Mutating a minibinder against a Fido domain protein

The target was a Fido domain-containing protein from the Parcubacteria group.

Target sequence: METRFVTIEEALALHATVLQLTKGTLGVRDMNILLGCLERPKTILGGQEMFPTLFLKAAALTETIARNHPFTDGNKRGAHLIGRELLVLNGYELEPEIDEIEKFMLWIVTQKPPIEEIAAWLEKNSKKI

Starting binder sequence: NEEERKQVLLTLKGMKIFFRQNIADKREALREYKEAVKNGDSPEEVRRLRRKLLFWAKRVKLSGQNIIDVVEDYDELLTDEELIELYN

Folding the sequences together gives this model.
């Protein structure tokens, strides 16, 4: 019914997971940027949700973290895990084919596709929990 | 260094909350599974809810282990008082 959004605490926890695997440096580079990223999926414009579907919200969250670098390290991997968490909180598990996650994140950052294409990819690769 | 210590403490606080949220979601999944068994729901629905419960149970275990791992990695930056508070 109502969307469960990723909180600052959840984002920090998920980012820590990335850094334990890669031995990177813990830390938020810019807290205002991180808070803004987490608010992006909730954007209302003219009384309407800018991202009206779950997959558009997850696409917005993933894209904004990947591009705005709120963390000192692990922003691409963090963006993926945090965006994926929004899907999990709302009943969907992201299950792409092997090696598709890295290609997906590179596509977002280098090709800057329309948000609708990012959302379509997430929906195609997700299953209900 | 004090900045690193502050970042570790902030991160551990978030991890503790995340862990508790996973526990809450596991408890809800368990409640759903128990109800399905009690009501004699279809074998397919019971199996689905069993897999959902296991999904959340795994997240509880992983999120708890991640806290331990961070504490072990950064032990020298944390005071005894901070460690005691973490386990509350």
């Amino acid at each position: 019914m109502e969307t469960r959004f990723v909180t600052i605490e959840e984002a920090l926890a998920l980012h820590a997971t990335v850094l334990q695997l890669t031995k990177g440096t813990l830390g938020v580079r810019d807290m205002n940027i991180l808070l803004g990223c987490l608010e992006r999926p909730k954007t209302i414009l003219g009384g309407q949700e800018m991202f009206p579907t779950l997959f558009l919200k997850a696409a917005a969250l993933t894209e904004t973290i990947a591009r705005n670098h709120p963390f000192t390290d692990g922003n691409k991997r963090g963006a993926h895990l945090i965006g994926r968490e929004l899907l999990v909180l709302n009943g969907y598990e992201l299950e792409p084919e092997i090696d598709e996650i890295e290609k997906f994140m590179l596509w977002i950052v280098t090709q800057k596709p329309p948000i609708e294409e990012i959302a379509a990819w997430l929906e195609k690769n997700s299953k209900k929990i | 260094n004090e900045e690193e210590r502050k970042q570790v403490l902030l991160t551990l606080k978030g991890m503790k909350i995340f862990f508790r949220q996973n526990i809450a979601d596991k408890r809800e999944a368990l409640r759903e599974y128990k109800e399905a068994v009690k009501n004699g729901d279809s074998p397919e629905e019971v199996r689905r809810l069993r897999r959902k419960l296991l999904f959340w149970a795994k997240r509880v275990k992983l999120s708890g282990q991640n806290i331990i791992d961070v504490v072990e990695d950064y032990d020298e930056l944390l005071t005894d008082e901070e460690l005691i508070e973490l386990y509350n």

Every effect reported here rests on how a model scored a predicted interface, so structures and outcomes alike were computed, not measured.

The first design was F18N+F55D. Phe18, on the binder's first helix, had rested against the target's Glu10, Ala13 and Leu14, and Phe55, on its second helix, against the target's Val88, Glu93 and Ile129. The design scored far below the start, which remained the running best. The model could no longer place the binder reliably, probably because two small polar side chains could not cover the surface the rings had buried.

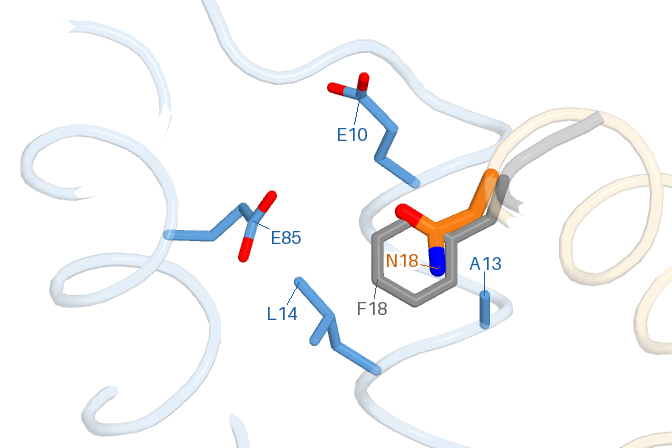
F18N overlaid on the earlier pose near target Glu10, Ala13, Leu14 and Glu85, with the old side chain gray, the new one orange and target residues blue. These views use one predicted model apiece and draw its polar contacts as dashes; some don't hold up in repeat predictions, and the text doesn't count them.

Next came L10A+K52M. The binder's Leu10, on the first helix, had touched target Leu12, while Lys52, on the second, lay against target Ile129. This pair also scored far below the start and was dropped. No dependable binding arrangement emerged. Losing a hydrophobic leucine pairing was a plausible cause, though this design could not separate the two mutations.

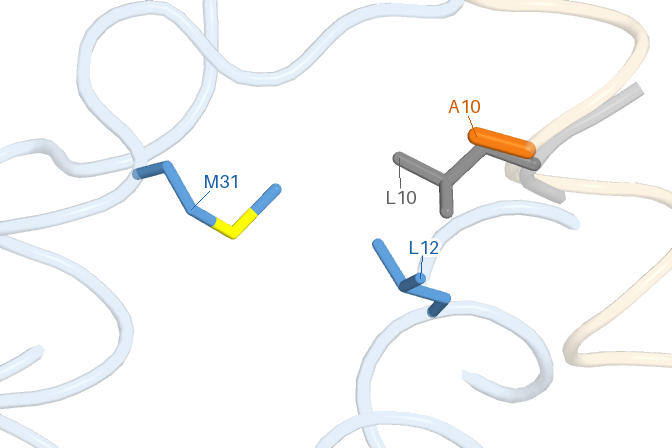
L10A beside target Leu12 and Met31.

I17V shortened a first-helix side chain that sat against target Glu9. It scored above the start and became the running best. Val17 still touched Glu9, so the contacts did not explain the gain.

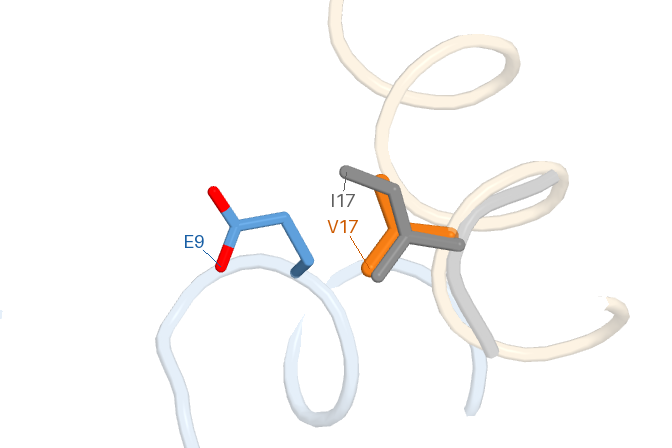
I17V beside target Glu9.

R59Q replaced a second-helix arginine that had formed a salt bridge with target Glu85. The result scored far below the running best, and Arg59 stayed. The binder's position became uncertain. Glutamine is shorter and uncharged, which suggested that the charge pair helped anchor this helix.

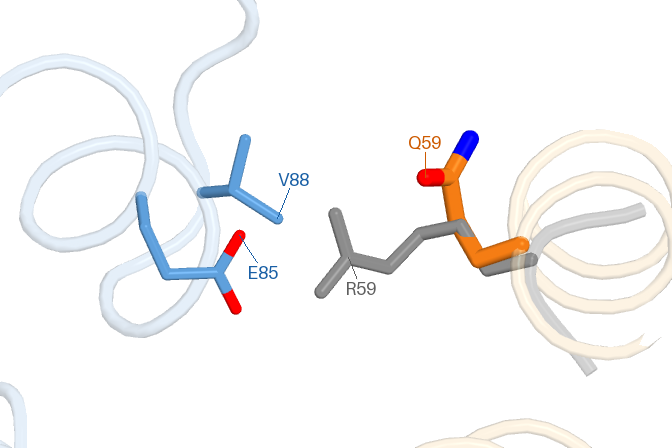
R59Q near target Glu85 and Val88.

F55Y added a hydroxyl to the binder ring that lay against target Val88, Glu93 and Ile129. It scored below the running best and was discarded. Tyr55 kept the same neighbors, leaving no obvious cause, although a partly buried hydroxyl can be costly if it lacks a hydrogen bond partner.

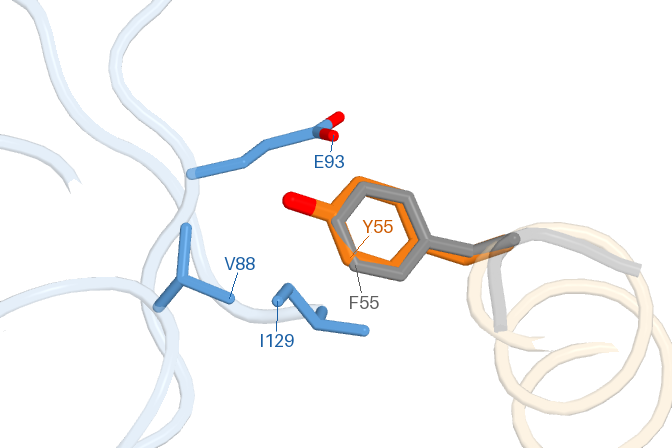
F55Y among target Val88, Glu93 and Ile129.

F18I+F55H changed the binder's ring on target Glu10, Ala13 and Leu14 along with its ring on target Val88, Glu93 and Ile129. Scoring far below the running best, it was set aside. The predicted complex was too uncertain to read contacts from. Isoleucine is hydrophobic but branched, and histidine is aromatic but more polar, so at least one apparently stood in poorly for phenylalanine.

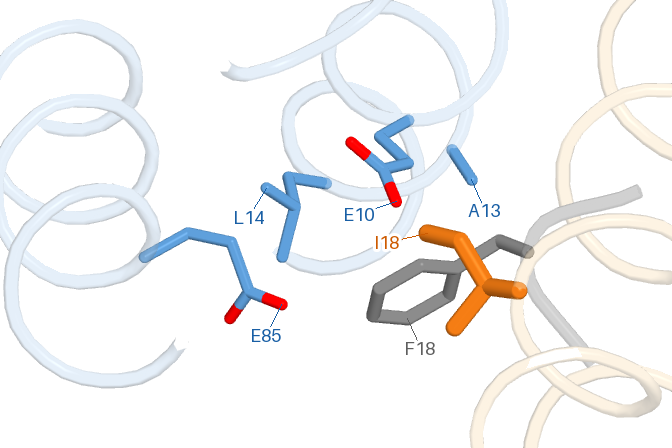
F18I near target Glu10, Ala13, Leu14 and Glu85.

G14A+Q21R altered two first-helix positions. Gly14 had only grazed target Glu9 and Ala13, and Gln21 had hardly reached target Glu10. The design scored above the running best, and both mutations were carried forward. Ala14 settled against target Glu9 and Leu12. Arg21 formed salt bridges with target Glu10 and Glu85 and leaned on Leu89, although it also approached the target's positively charged Arg4. The binder's Phe18 and Arg59 gained contacts with target Glu85 and Val88, respectively. The new charge pairs probably outweighed any repulsion, and alanine may also have steadied the helix.

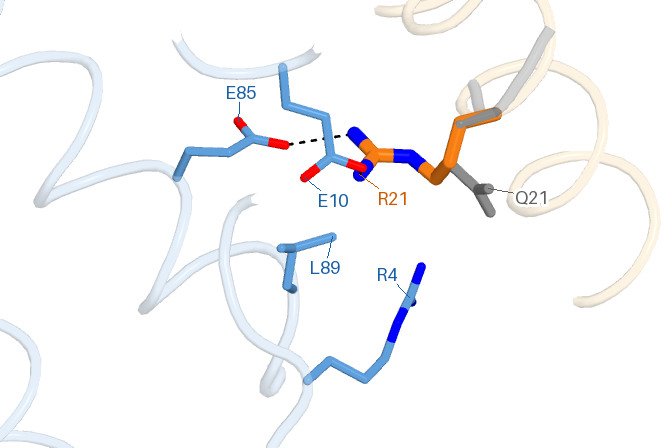
Q21R among target Arg4, Glu10, Glu85 and Leu89.

The next design was A14L+F55L+N66H+D73S. Binder Ala14 had touched target Glu9 and Leu12, and Phe55 the patch around target Val88. Farther along the second helix, Asn66 and Asp73 had hydrogen bonded to target Thr17 and Gln20, respectively. The combination scored below the running best and was not kept. Both hydrogen bonds vanished, with His66 merely resting on Thr17, and Leu55 lost Val88. Leu14 met target Leu12 and Ala13, while the binder's Leu10 and Met15 lost their contacts there. Crowding at position 14 and the missing hydrogen bonds were both possible causes.

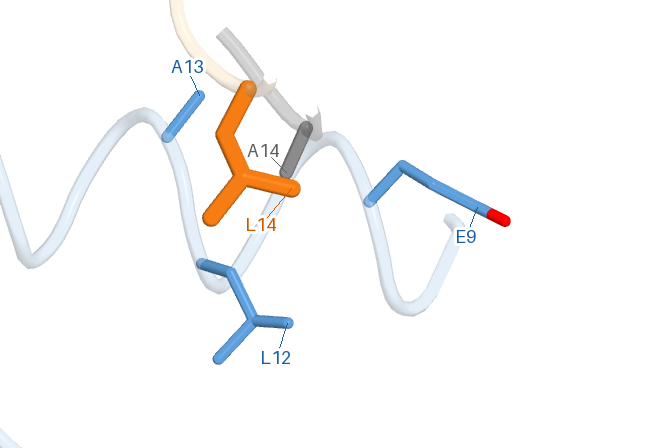
A14L beside target Glu9, Leu12 and Ala13.

M15Q+F55L+N66D+V70F followed. On the binder's first helix, Met15 had covered target Ala13 and Ala16. On the second, Phe55 had touched target Val88, Glu93 and Ile129, Asn66 had hydrogen bonded to target Thr17, and Val70 had met target Gln20. This design scored above the running best and replaced it. Asp66 kept the Thr17 bond and added a backbone hydrogen bond with Gln20. Phe70 reached target Leu26, as did the binder's Gln7, while binder Tyr74 left that leucine and Asp73 lost its bond to Gln20. Gln15 retained only Ala13, and Leu55 only Ile129. The ring on Leu26 and the polar contacts at position 66 may have outweighed the losses, but no single mutation could be credited.

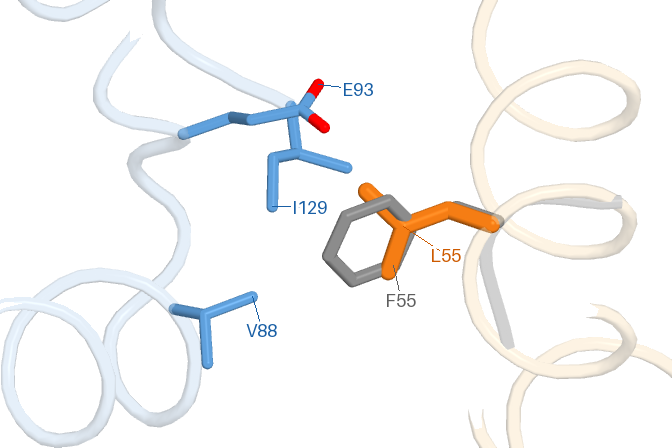
F55L near target Val88, Glu93 and Ile129.

Q7H+D25Q+K52A+F70H involved both helices. The binder's Gln7 had lain along target loop residues Leu26 and Gly27 and hydrogen bonded to the backbone of Val28. Binder Asp25 had formed a salt bridge with target Arg4, while Lys52 and Phe70 had touched target Ile129 and Leu26, respectively. The design scored below the running best and was dropped. His7, Gln25 and Ala52 only brushed their former partners, His70 shifted to target Ala16, and binder Asp66 lost its backbone bond with target Gln20. A looser hold on the loop was one of several likely costs.

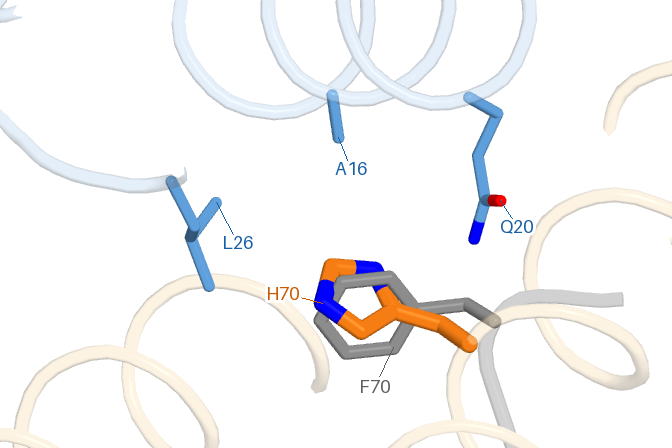
F70H near target Ala16, Gln20 and Leu26.

W56F+D66M changed the second helix, where Trp56 had skimmed target Val88 and Leu89, and Asp66 had hydrogen bonded with target Thr17 and Gln20. It scored below the running best, so neither mutation was kept. Phe56 made firmer contact with Val88. Met66 preserved the backbone bond with Gln20 but simply lay against Thr17. As with histidine earlier, trading that hydrogen bond for packing may have hurt.

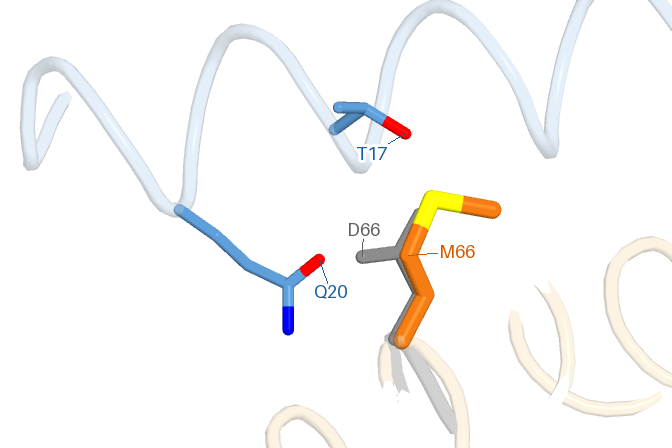
D66M beside target Thr17 and Gln20.

Then came Q7L+L10F+K52D+D69E. Binder Gln7 had held the target loop from Leu26 to Val28, Leu10 and Lys52 had touched target Leu12 and Ile129, and Asp69, on the second helix, had grazed target Gln20. The set scored below the running best and went no further. Phe10 kept Leu12 and added target Met31, Asp52 stayed on Ile129, and Glu69 gained a backbone hydrogen bond with Gln20. Leu7 still touched the loop, but its hydrocarbon side chain could not bond to the Val28 backbone, a loss that may have outweighed the added contacts.

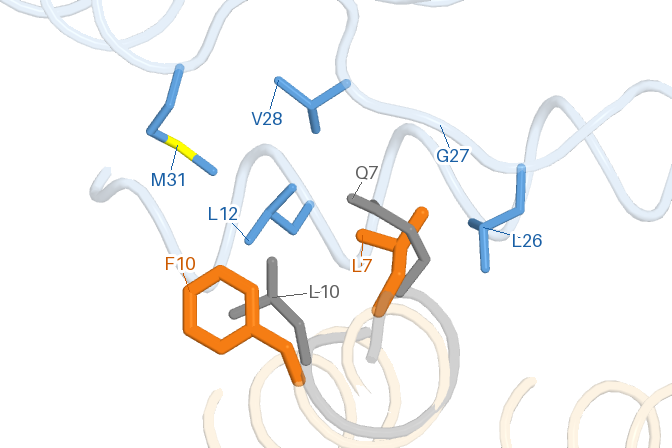
Q7L+L10F near target Leu12, Leu26, Gly27, Val28 and Met31.

K13H+A14G+R51K+L55F combined two new mutations with two reversions. The binder's Lys13 and Arg51, one on each helix, had made no lasting target contact. Ala14 had touched target Glu9 and Leu12, and Leu55 target Ile129. The design scored about level with the running best, which was retained. His13 and Gly14 made only faint contact, and Lys51 nothing steady. Phe55 regained target Val88 and Glu93, and binder Tyr74 returned to target Leu26. Either gains and losses canceled, or these swaps mattered little.

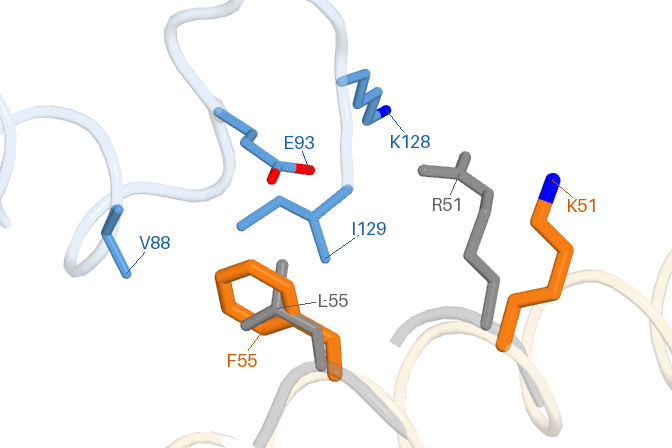
L55F+R51K near target Val88, Glu93, Lys128 and Ile129.

K52S shortened the binder lysine that lay against target Ile129. Its score was essentially unchanged from the running best, and the lysine stayed. Ser52 scarcely reached Ile129. Elsewhere, binder Arg21 left target Leu89, and binder Asp73 took over from Asp66 in bonding to target Gln20. The packing from Lys52 appeared dispensable.

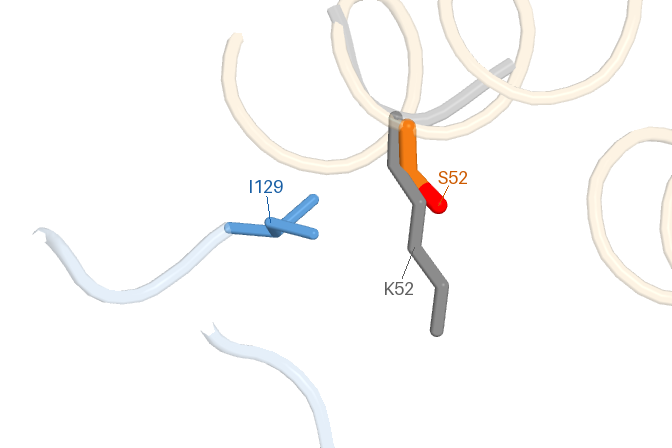
K52S beside target Ile129.

D25Q+K52M replaced the binder aspartate paired with target Arg4 and the lysine on target Ile129. It scored on a par with the running best and was not adopted. Met52 kept the Ile129 contact, Gln25 only brushed Arg4, and packing shifted around the binder's Phe18 and Arg21. The Arg4 salt bridge therefore seemed unimportant here. Tolerance of Met52 also pointed to L10A as the likelier problem in L10A+K52M, although the surrounding sequence had changed since.

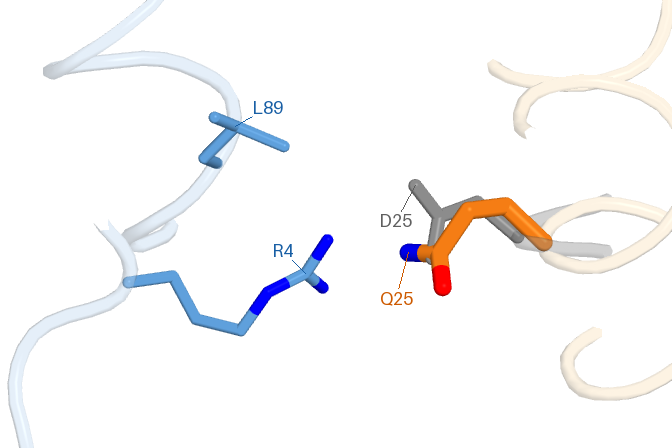
D25Q near target Arg4 and Leu89.

A14M lengthened the binder side chain that sat against target Glu9 and Leu12. It scored below the running best, and alanine stayed. Met14 touched the same residues, but binder Leu10 came off Leu12, and binder Gln7 lost target Gly27 and its bond to the Val28 backbone. Echoing the design with Leu14, this suggested that bulk here pried the first helix away from the target.

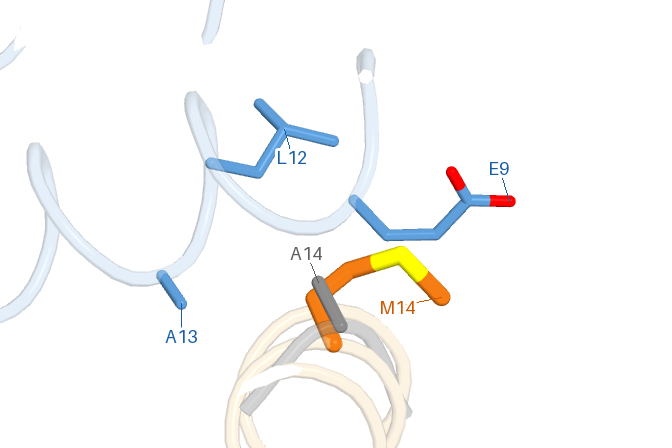
A14M beside target Glu9, Leu12 and Ala13.

The best design overall was the starting binder with G14A+M15Q+I17V+Q21R+F55L+N66D+V70F. It scored far above the start, and its interface was predicted with confidence.

Final binder sequence: NEEERKQVLLTLKAQKVFFRRNIADKREALREYKEAVKNGDSPEEVRRLRRKLLLWAKRVKLSGQDIIDFVEDYDELLTDEELIELYN

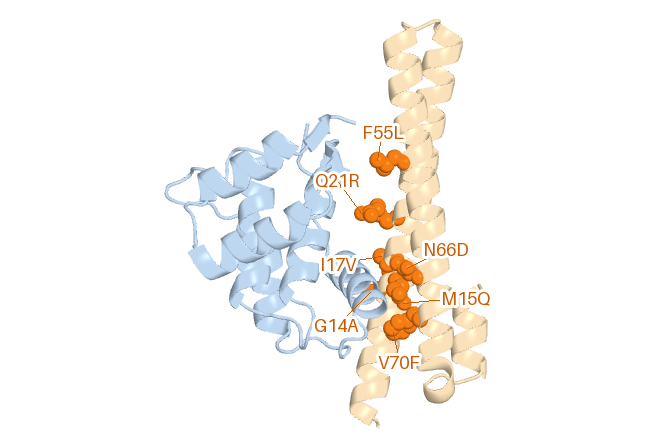
The final complex, with the target pale blue, the binder pale orange and side chains that differ from the start as orange spheres.

On the binder's first helix, the predictions favored a glutamine at 7 to bond with the target's Val28 backbone, a leucine at 10 against target Leu12, a small residue at 14, and valine over isoleucine at 17. Phenylalanine at 18 looked worth keeping over target Ala13 and Leu14, though it was never mutated alone. They also favored positive charge facing the target's Glu10 and Glu85, supplied by binder Arg21 and Arg59, with the most direct evidence for Arg59.

Along the rest of the second helix, the predictions favored phenylalanine or leucine at 55 near target Ile129 and a hydrogen bonding aspartate or asparagine at 66 for target Thr17. Phenylalanine at 70, against target Leu26, was favored as part of a group. Binder positions 25 and 52 were more forgiving. The changes to avoid, for predicted binding, were removing Arg59, adding bulk at 14, placing a more polar side chain at 55, and probably giving up the hydrogen bonds at 7 and 66 for packing alone.